Side chains at the interface of an antibody Fv and a CHAD domain

The target is a CHAD domain-containing protein from Ignavibacteria: MANKKFKIPGLNVNSKYKSAAPFVLREKVRQIYKEIDKFFIDDSTENLHSLRIAFRRFRYVMEVFKECIEPSLFKEIYNQTKKLQDLIGEGRDLDVMEIKIGLLENKLKKKIPDYIYQNISEEKIKIRRFIKTELINFIIDKNINRTFLNK

The starting binder is an antibody Fv, made of VH and VL: VH: QVQLVQSGAEVKKPGASVKVSCKASGYTFTDHYINWVRQATGQGLEWMGWMLPEDGKTGYAQKFQGRVTMTRNTSISTAYMELSSLRSEDTAVYYCARQFTLLEEFLGEVEDVWGQGTTVTVSS VL: QSVLTQPPSVSAAPGQKVTISCSGSSSNIGPFFVYWYQQLPGTAPKLLIYSNSNRLSGIPDRFSGSKSGTSATLGITGLQTGDEADYYCGTLDLSDKTRWVFGGGTKLTVL

This is the structural model for those sequences.
Amino acid sequence: MANKKFKIPGLNVNSKYKSAAPFVLREKVRQIYKEIDKFFIDDSTENLHSLRIAFRRFRYVMEVFKECIEPSLFKEIYNQTKKLQDLIGEGRDLDVMEIKIGLLENKLKKKIPDYIYQNISEEKIKIRRFIKTELINFIIDKNINRTFLNK
Amino acid sequence: QVQLVQSGAEVKKPGASVKVSCKASGYTFTDHYINWVRQATGQGLEWMGWMLPEDGKTGYAQKFQGRVTMTRNTSISTAYMELSSLRSEDTAVYYCARQFTLLEEFLGEVEDVWGQGTTVTVSS
Amino acid sequence: QSVLTQPPSVSAAPGQKVTISCSGSSSNIGPFFVYWYQQLPGTAPKLLIYSNSNRLSGIPDRFSGSKSGTSATLGITGLQTGDEADYYCGTLDLSDKTRWVFGGGTKLTVL
Repeated sequence: MANKKFKIPGLNVNSKYKSAAPFVLREKVRQIYKEIDKFFIDDSTENLHSLRIAFRRFRYVMEVFKECIEPSLFKEIYNQTKKLQDLIGEGRDLDVMEIKIGLLENKLKKKIPDYIYQNISEEKIKIRRFIKTELINFIIDKNINRTFLNK
Repeated sequence: QVQLVQSGAEVKKPGASVKVSCKASGYTFTDHYINWVRQATGQGLEWMGWMLPEDGKTGYAQKFQGRVTMTRNTSISTAYMELSSLRSEDTAVYYCARQFTLLEEFLGEVEDVWGQGTTVTVSS
Repeated sequence: QSVLTQPPSVSAAPGQKVTISCSGSSSNIGPFFVYWYQQLPGTAPKLLIYSNSNRLSGIPDRFSGSKSGTSATLGITGLQTGDEADYYCGTLDLSDKTRWVFGGGTKLTVL
């Protein structure tokens, strides 16, 4: 198995650090794709949350291995994944808001008007659809594949 | 090497139930969704639902909600589809199919795996 | 009644080219990958094309797939009598719950 050369010109990194980067980054990318698979099949609150966690963990690992990644590629991929994590977070916020409104209804012993629940339900469907579309665009771009999964 | 082997043909009366088995071999059973698809004679393919062997979660097509149950036994790598309150319109060949992952698709490592089909005939 | 519309049948002579269309919407083909299946008489379906245009290993290059907007096309060149089969498109469909949908199928006759 050939040693992989670090592709950031002029950067000297510890051999253990350099040799670990592709394995750790690849594993986090594999987890992102697993969570995308699950979310396309079942866009539940649980899977939306797990998907957001997978993006957050990947971005953290990118930060740890920043010196092993070409700077312009780092910026591009990091920003792409941040955009997706933030969009997924908007979907999560709607889920949390629905739960909090239900708790408030119970605490105050007053029924919240049906149109509010209907509006939240409609927004949850809309944002999940948008997230799925943006995930497809992310996959099609192949940016992360070319960088971390190429063999 | 990777295989899905289904149980044999069934003949049922209206109102009965049928349970079709799908035994997996040659791969890690818990790693892949199992889909169930049926096809009446001379008709198209009709997706019925998915089941994830890892945790037993399912999702059913609306048409079958309330009549279908998809389960598994991970110790023998076998998926099951049970359809209740059978009608003559349920006469069809029932297939199980292993879903490849997005990562396999992206890496070009896709393997297409279907069971051989199980004929279910509902007649009075 | 499928949300994915295919012509019921197409035919052509051996050696000719045929295309099979799959018309969908912004709820399915627009955002999602399209898959093509071949079903020979008396057999289970077999995947030909995945991710819009990628051939499964072992599928000859005379089979091709493409997607434009909310429609997809399966192309078959150099038709052989063994290509006589039913062909289905499939994809995810946006709904309250995630679902898979197949097109109604197209019977290819090789004359």

The site is mostly helical. Target Y33, I36, F40, I41, I136, I139 and I140 offer a hydrophobic surface, bordered by charged residues such as R30, D37, E46, R129 and K132. Binder residues are marked VH or VL and numbered sequentially along each chain, not by an antibody scheme.

Every structure and outcome here is a model's prediction, not an experimental result. Each step mutates the parent sequence, meaning the best design so far, and is compared with it.

Step 1. Problem: True or false: VH L103->E + VL D96->V is predicted to bind less tightly than the parent sequence.

Solution: True, predicted binding is weaker, and the pair is dropped. VH L103, in CDR-H3, rests against target R30 and Y33. Glutamate forms a salt bridge with R30 but loses the tyrosine, which suggests that the charge pair does not make up for the hydrophobic contact. VL position 96, in CDR-L3, has no lasting target contact with either side chain, though this step cannot separate the two mutations.

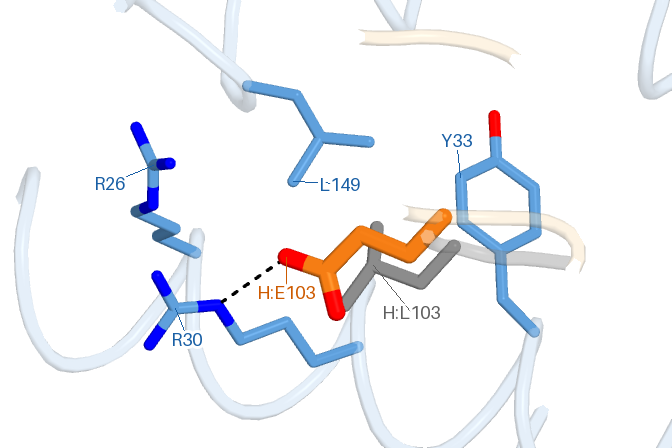
VH L103->E, with the old side chain in gray, the new one in orange, and target R26, R30, Y33 and L149 in blue. Throughout, dashed lines are the polar contacts of just the one model drawn; the text goes by what most predictions agree on, which may be fewer bonds.

Step 2. Problem: Is VH L103->G + VH L107->I likely to make the binder stickier?

Solution: No, it is predicted to be far less sticky, so the parent sequence stays. In CDR-H3, L103 lies against target R30 and Y33, while L107 only grazes target R30, N145 and L149. The variant cannot be placed reliably on the target, so its contacts are unknown. Glycine removes a packing side chain and may loosen the loop, but the isoleucine could share the blame.

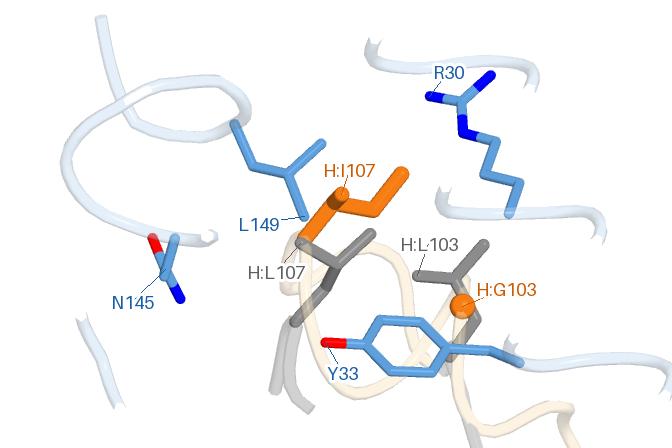
VH L103->G + VH L107->I, with target R30, Y33, N145 and L149.

Step 3. Problem: Could VH Y33->E + VL P31->Y cost the binder some of its grip?

Solution: Yes, the modelled grip loosens greatly, and neither mutation is kept. VH Y33, in CDR-H1, covers target I41, and VL P31, in CDR-L1, brushes target T133 and I136. No trustworthy binding arrangement emerges afterward. A charge may be unwelcome beside isoleucine, tyrosine may be too bulky for the proline's place, or both.

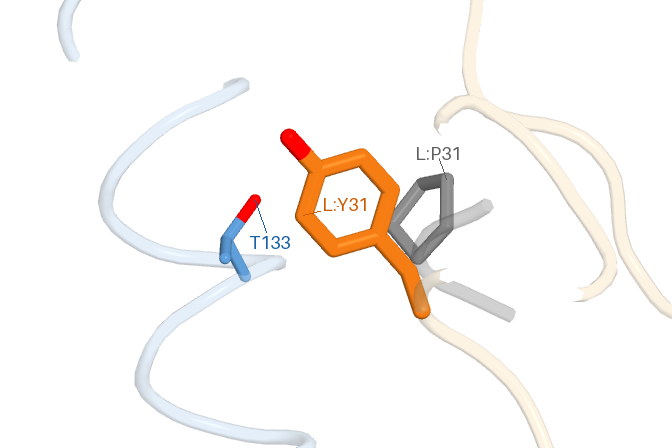
VL P31->Y, with target T133.

Step 4. Problem: In deciding what to keep, should we expect VH L103->V to bind worse than the parent sequence?

Solution: Yes, it is expected to bind worse, so leucine stays. Valine meets the same target residues, R30 and Y33, so the contacts alone do not explain the loss. Being shorter and branched nearer the backbone, it may fit them less snugly.

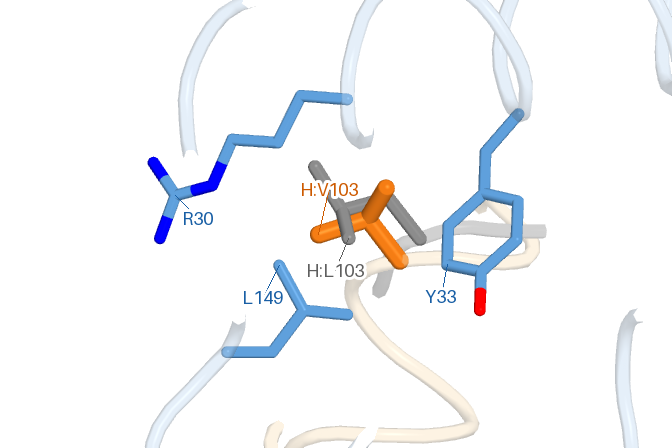
VH L103->V, with target R30, Y33 and L149.

Step 5. Problem: Is the VL D96->W version predicted to be a better binder than the parent sequence?

Solution: No, they are predicted to be on par, and aspartate remains. Neither side chain engages the target consistently, which probably explains why such a large chemical change is tolerated. This also hints that the loss in step 1 comes from VH position 103.

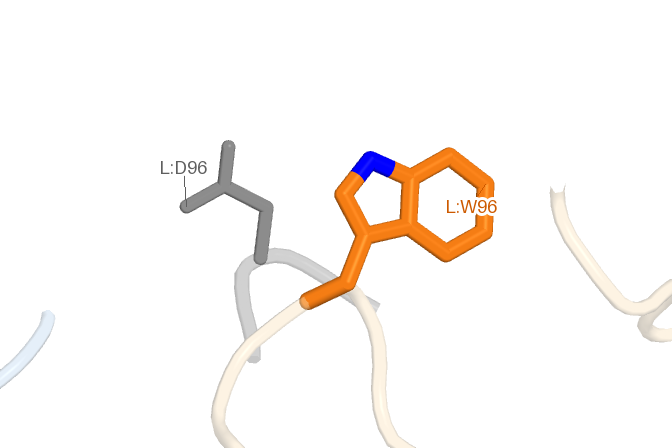
VL D96->W, with the old binder laid onto the new pose and no target residue near enough to draw.

Step 6. Problem: True or false: VH L102->E + VL L94->N is predicted to bind less tightly than the parent sequence.

Solution: True, computed binding is far weaker, and the pair is discarded. VH L102, in CDR-H3, nestles against target I36 and D37, with a backbone hydrogen bond to D37. VL L94, in CDR-L3, leans on target R129. The variant's placement is too uncertain to read. Glutamate would plausibly be repelled by D37 and poorly solvated beside I36, but neither mutation is tested alone.

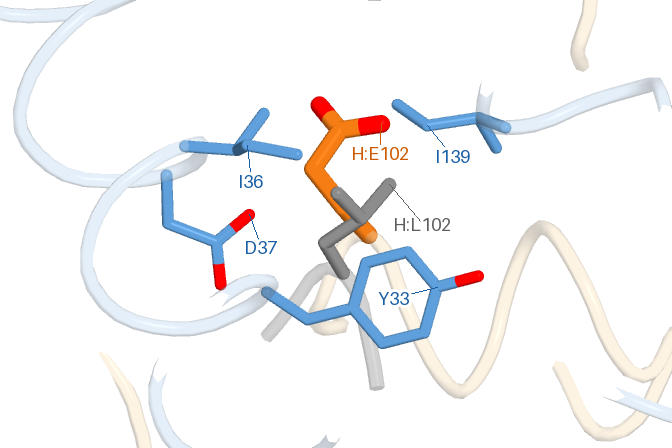
VH L102->E, with target Y33, I36, D37 and I139.

Step 7. Problem: Is VL P31->L likely to make the binder stickier?

Solution: Yes, it is predicted to be stickier and becomes the parent sequence. Proline skims target T133 and I136, and leucine extends that light contact to R129 and K132. Elsewhere, VH L107 settles on target L149 while VH W50 leaves target D42. Longer reach or a freer loop backbone may account for the gain.

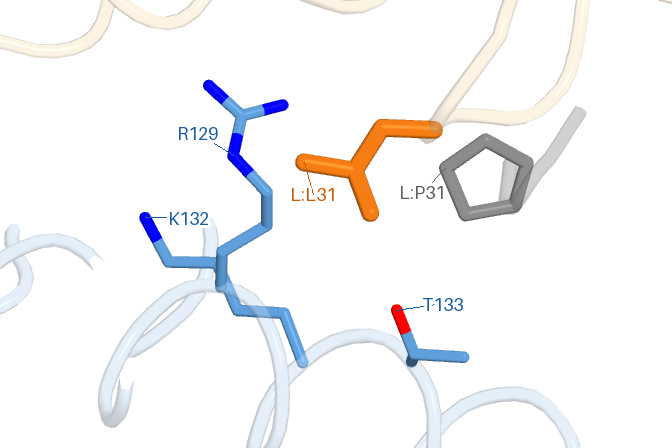
VL P31->L, with target R129, K132 and T133.

Step 8. Problem: Could VL T98->V cost the binder some of its grip?

Solution: Yes, the predicted grip loosens, so threonine stays. In the parent sequence this CDR-L3 residue only brushes target F40, I41 and K132. Valine sits more firmly on F40 and I41, and VL F32 also gains F40, but VH F106 loses target Y33 and VH L107 loses target L149. Those losses, or the missing hydroxyl near K132, may outweigh the closer local packing.

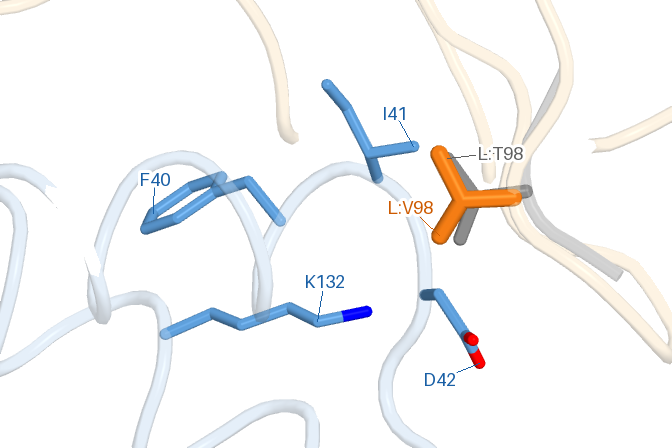
VL T98->V, with target F40, I41, D42 and K132.

Step 9. Problem: Should we expect the VL F33->M variant to bind worse than the parent sequence?

Solution: Yes, it is expected to bind worse and is set aside. In CDR-L1, phenylalanine presses on target I136, whereas methionine scarcely reaches target I140. VH F106 and L107 again lose target Y33 and L149, respectively. A broad, rigid ring seems to suit this hydrophobic helix face better than a flexible chain does.

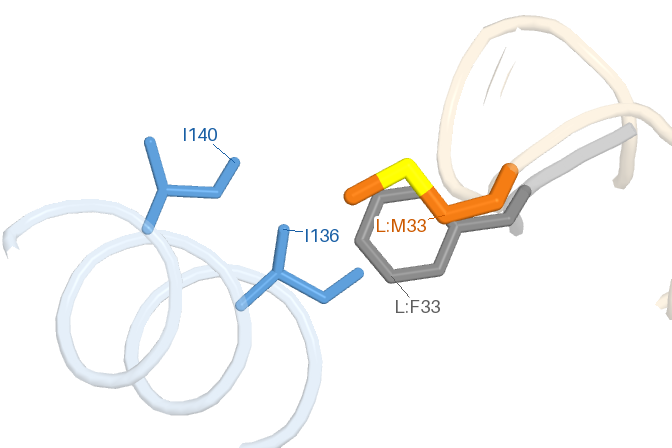
VL F33->M, with target I136 and I140.

Step 10. Problem: Does VH Q99->L give a better predicted binder than the parent sequence?

Solution: No, it gives a poorer predicted binder, and glutamine stays. At the base of CDR-H3, glutamine grazes target I41, while leucine holds no stable target contact. VH F100 gains target I41 and VL F32 gains target F40, so the contacts offer no clear explanation. Glutamine may help support the loop's shape.

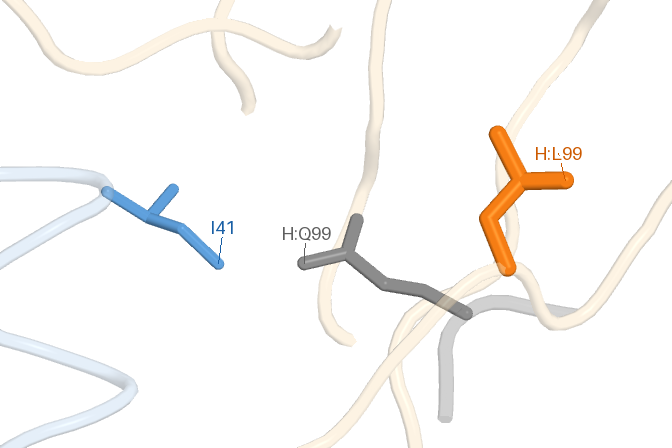
VH Q99->L, with target I41.

Step 11. Problem: True or false: VL L94->D is predicted to bind less tightly than the parent sequence.

Solution: False; it is predicted to bind far more tightly and becomes the parent sequence. Leucine here makes only glancing contact with target R129 and K132. Aspartate forms salt bridges to both, lies against R129 and adds a backbone hydrogen bond to it. VH W50 regains target D42 and VL F32 regains target F40, while VH F106 and L107 release target Y33 and L149. Giving the two basic side chains a polar partner is the likely benefit.

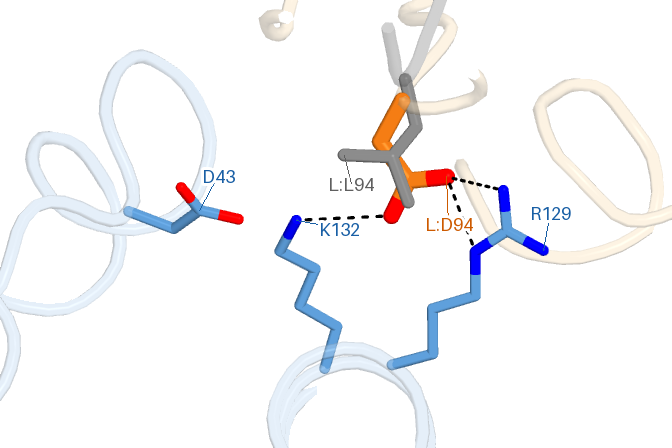
VL L94->D, with target D43, R129 and K132.

Step 12. Problem: Is VL D94->H likely to make the binder stickier?

Solution: No, predicted stickiness is about unchanged, so aspartate is retained. Histidine gives up the salt bridges but hydrogen-bonds to target K132 and the backbone of target I125, and lies along R128, R129 and K132. New hydrogen bonds also link the VL S26 backbone to target R129 and VL T98 to target K132. Hydrogen bonds and packing can apparently stand in for negative charge here.

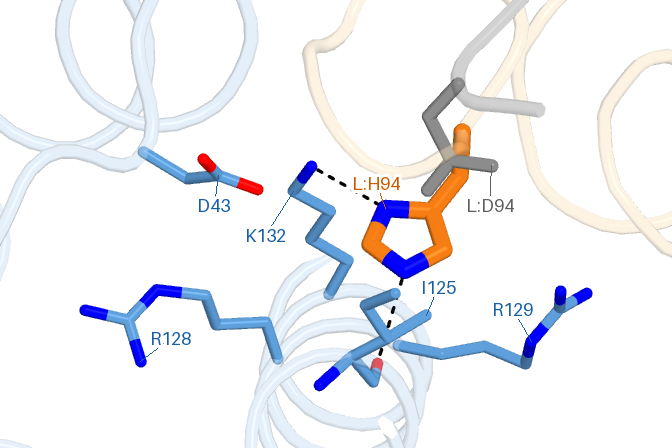
VL D94->H, with target D43, I125, R128, R129 and K132.

Step 13. Problem: Could VH F106->V + VL F32->W cost the binder some of its grip?

Solution: No, the modelled grip tightens, and both mutations enter the parent sequence. In CDR-H3, phenylalanine lies on target N145 and L149, whereas valine meets target Y33. In CDR-L1, tryptophan keeps phenylalanine's partners, target F40 and K132. VH L102 trades target F40 for target Y33, and VH L107 takes over target L149 from VH L103. The smaller residue may let CDR-H3 settle, or the larger ring may cover more surface, but neither mutation can be credited alone.

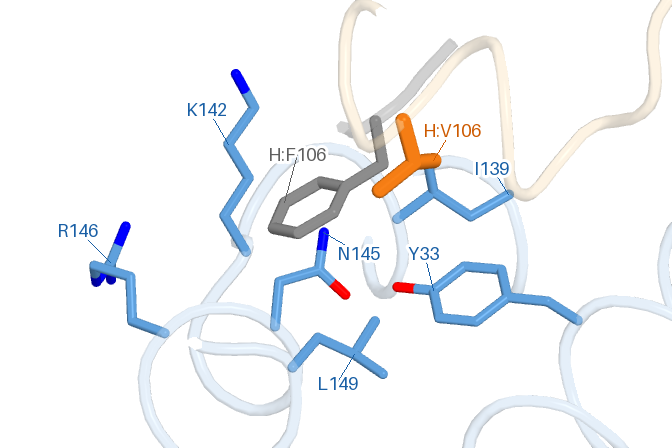
VH F106->V, with target Y33, I139, K142, N145, R146 and L149.

Step 14. Problem: In choosing between the two, should we expect VL S95->R to bind worse than the parent sequence?

Solution: No, expected binding is about the same, and serine stays. Both side chains at this CDR-L3 position merely skirt target R129, which may be why the added positive charge matters little. VH L102 gains contact with target F40 as VL L92 loses it.

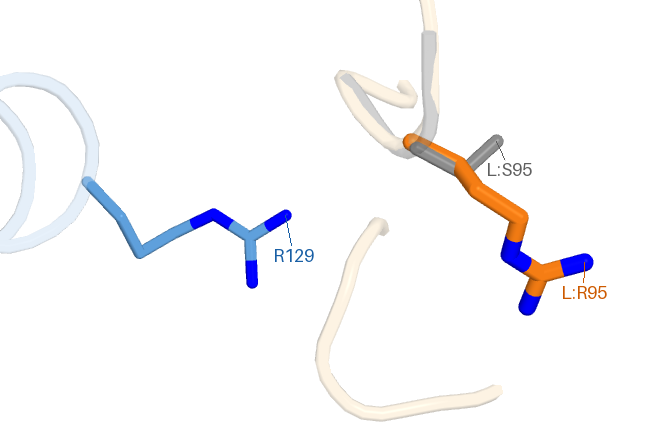
VL S95->R, with target R129.

The best design overall carries VH F106->V + VL P31->L + VL F32->W + VL L94->D and is predicted to bind far better than the start, with a confidently modelled interface.

Its sequence is: VH: QVQLVQSGAEVKKPGASVKVSCKASGYTFTDHYINWVRQATGQGLEWMGWMLPEDGKTGYAQKFQGRVTMTRNTSISTAYMELSSLRSEDTAVYYCARQFTLLEEVLGEVEDVWGQGTTVTVSS VL: QSVLTQPPSVSAAPGQKVTISCSGSSSNIGLWFVYWYQQLPGTAPKLLIYSNSNRLSGIPDRFSGSKSGTSATLGITGLQTGDEADYYCGTLDDSDKTRWVFGGGTKLTVL

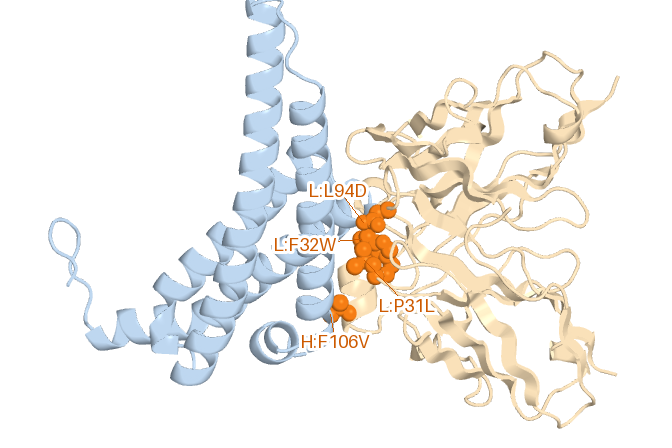
The whole final complex, with the target in pale blue, the binder in pale orange and the side chains that differ from the start as orange spheres.

For this target, the predictions favor a hydrophobic center with polar partners at its rim. In CDR-H3, VH L102 covers target Y33, I36, D37 and I139, and VH L103 spans target R30 and Y33, supported by VH V106 and L107. Aromatic rings suit the neighboring surface: VH Y33 and W50 on target I41, VL W32 on target F40, and VL F33 on target I136, I139 and I140. VH V106 and VL W32 are favored as a pair, and leucine is preferred to proline at VL 31.

At the rim, VL 94 does best with a side chain that engages target R129 and K132 and makes polar bonds there, as aspartate and histidine both do. VH E54 and K57 form salt bridges with target K34 and E46, though no step tests them. VL 95 and 96 tolerate the single mutations tried, without benefit.

The predictions disfavor shortening VH L103, trading the VL F33 ring for methionine, and replacing polar VH Q99 or VL T98 with an aliphatic residue. Glutamate at VH 33, 102 or 103, facing the hydrophobic surface, also looks best avoided, although that evidence comes only from paired mutations.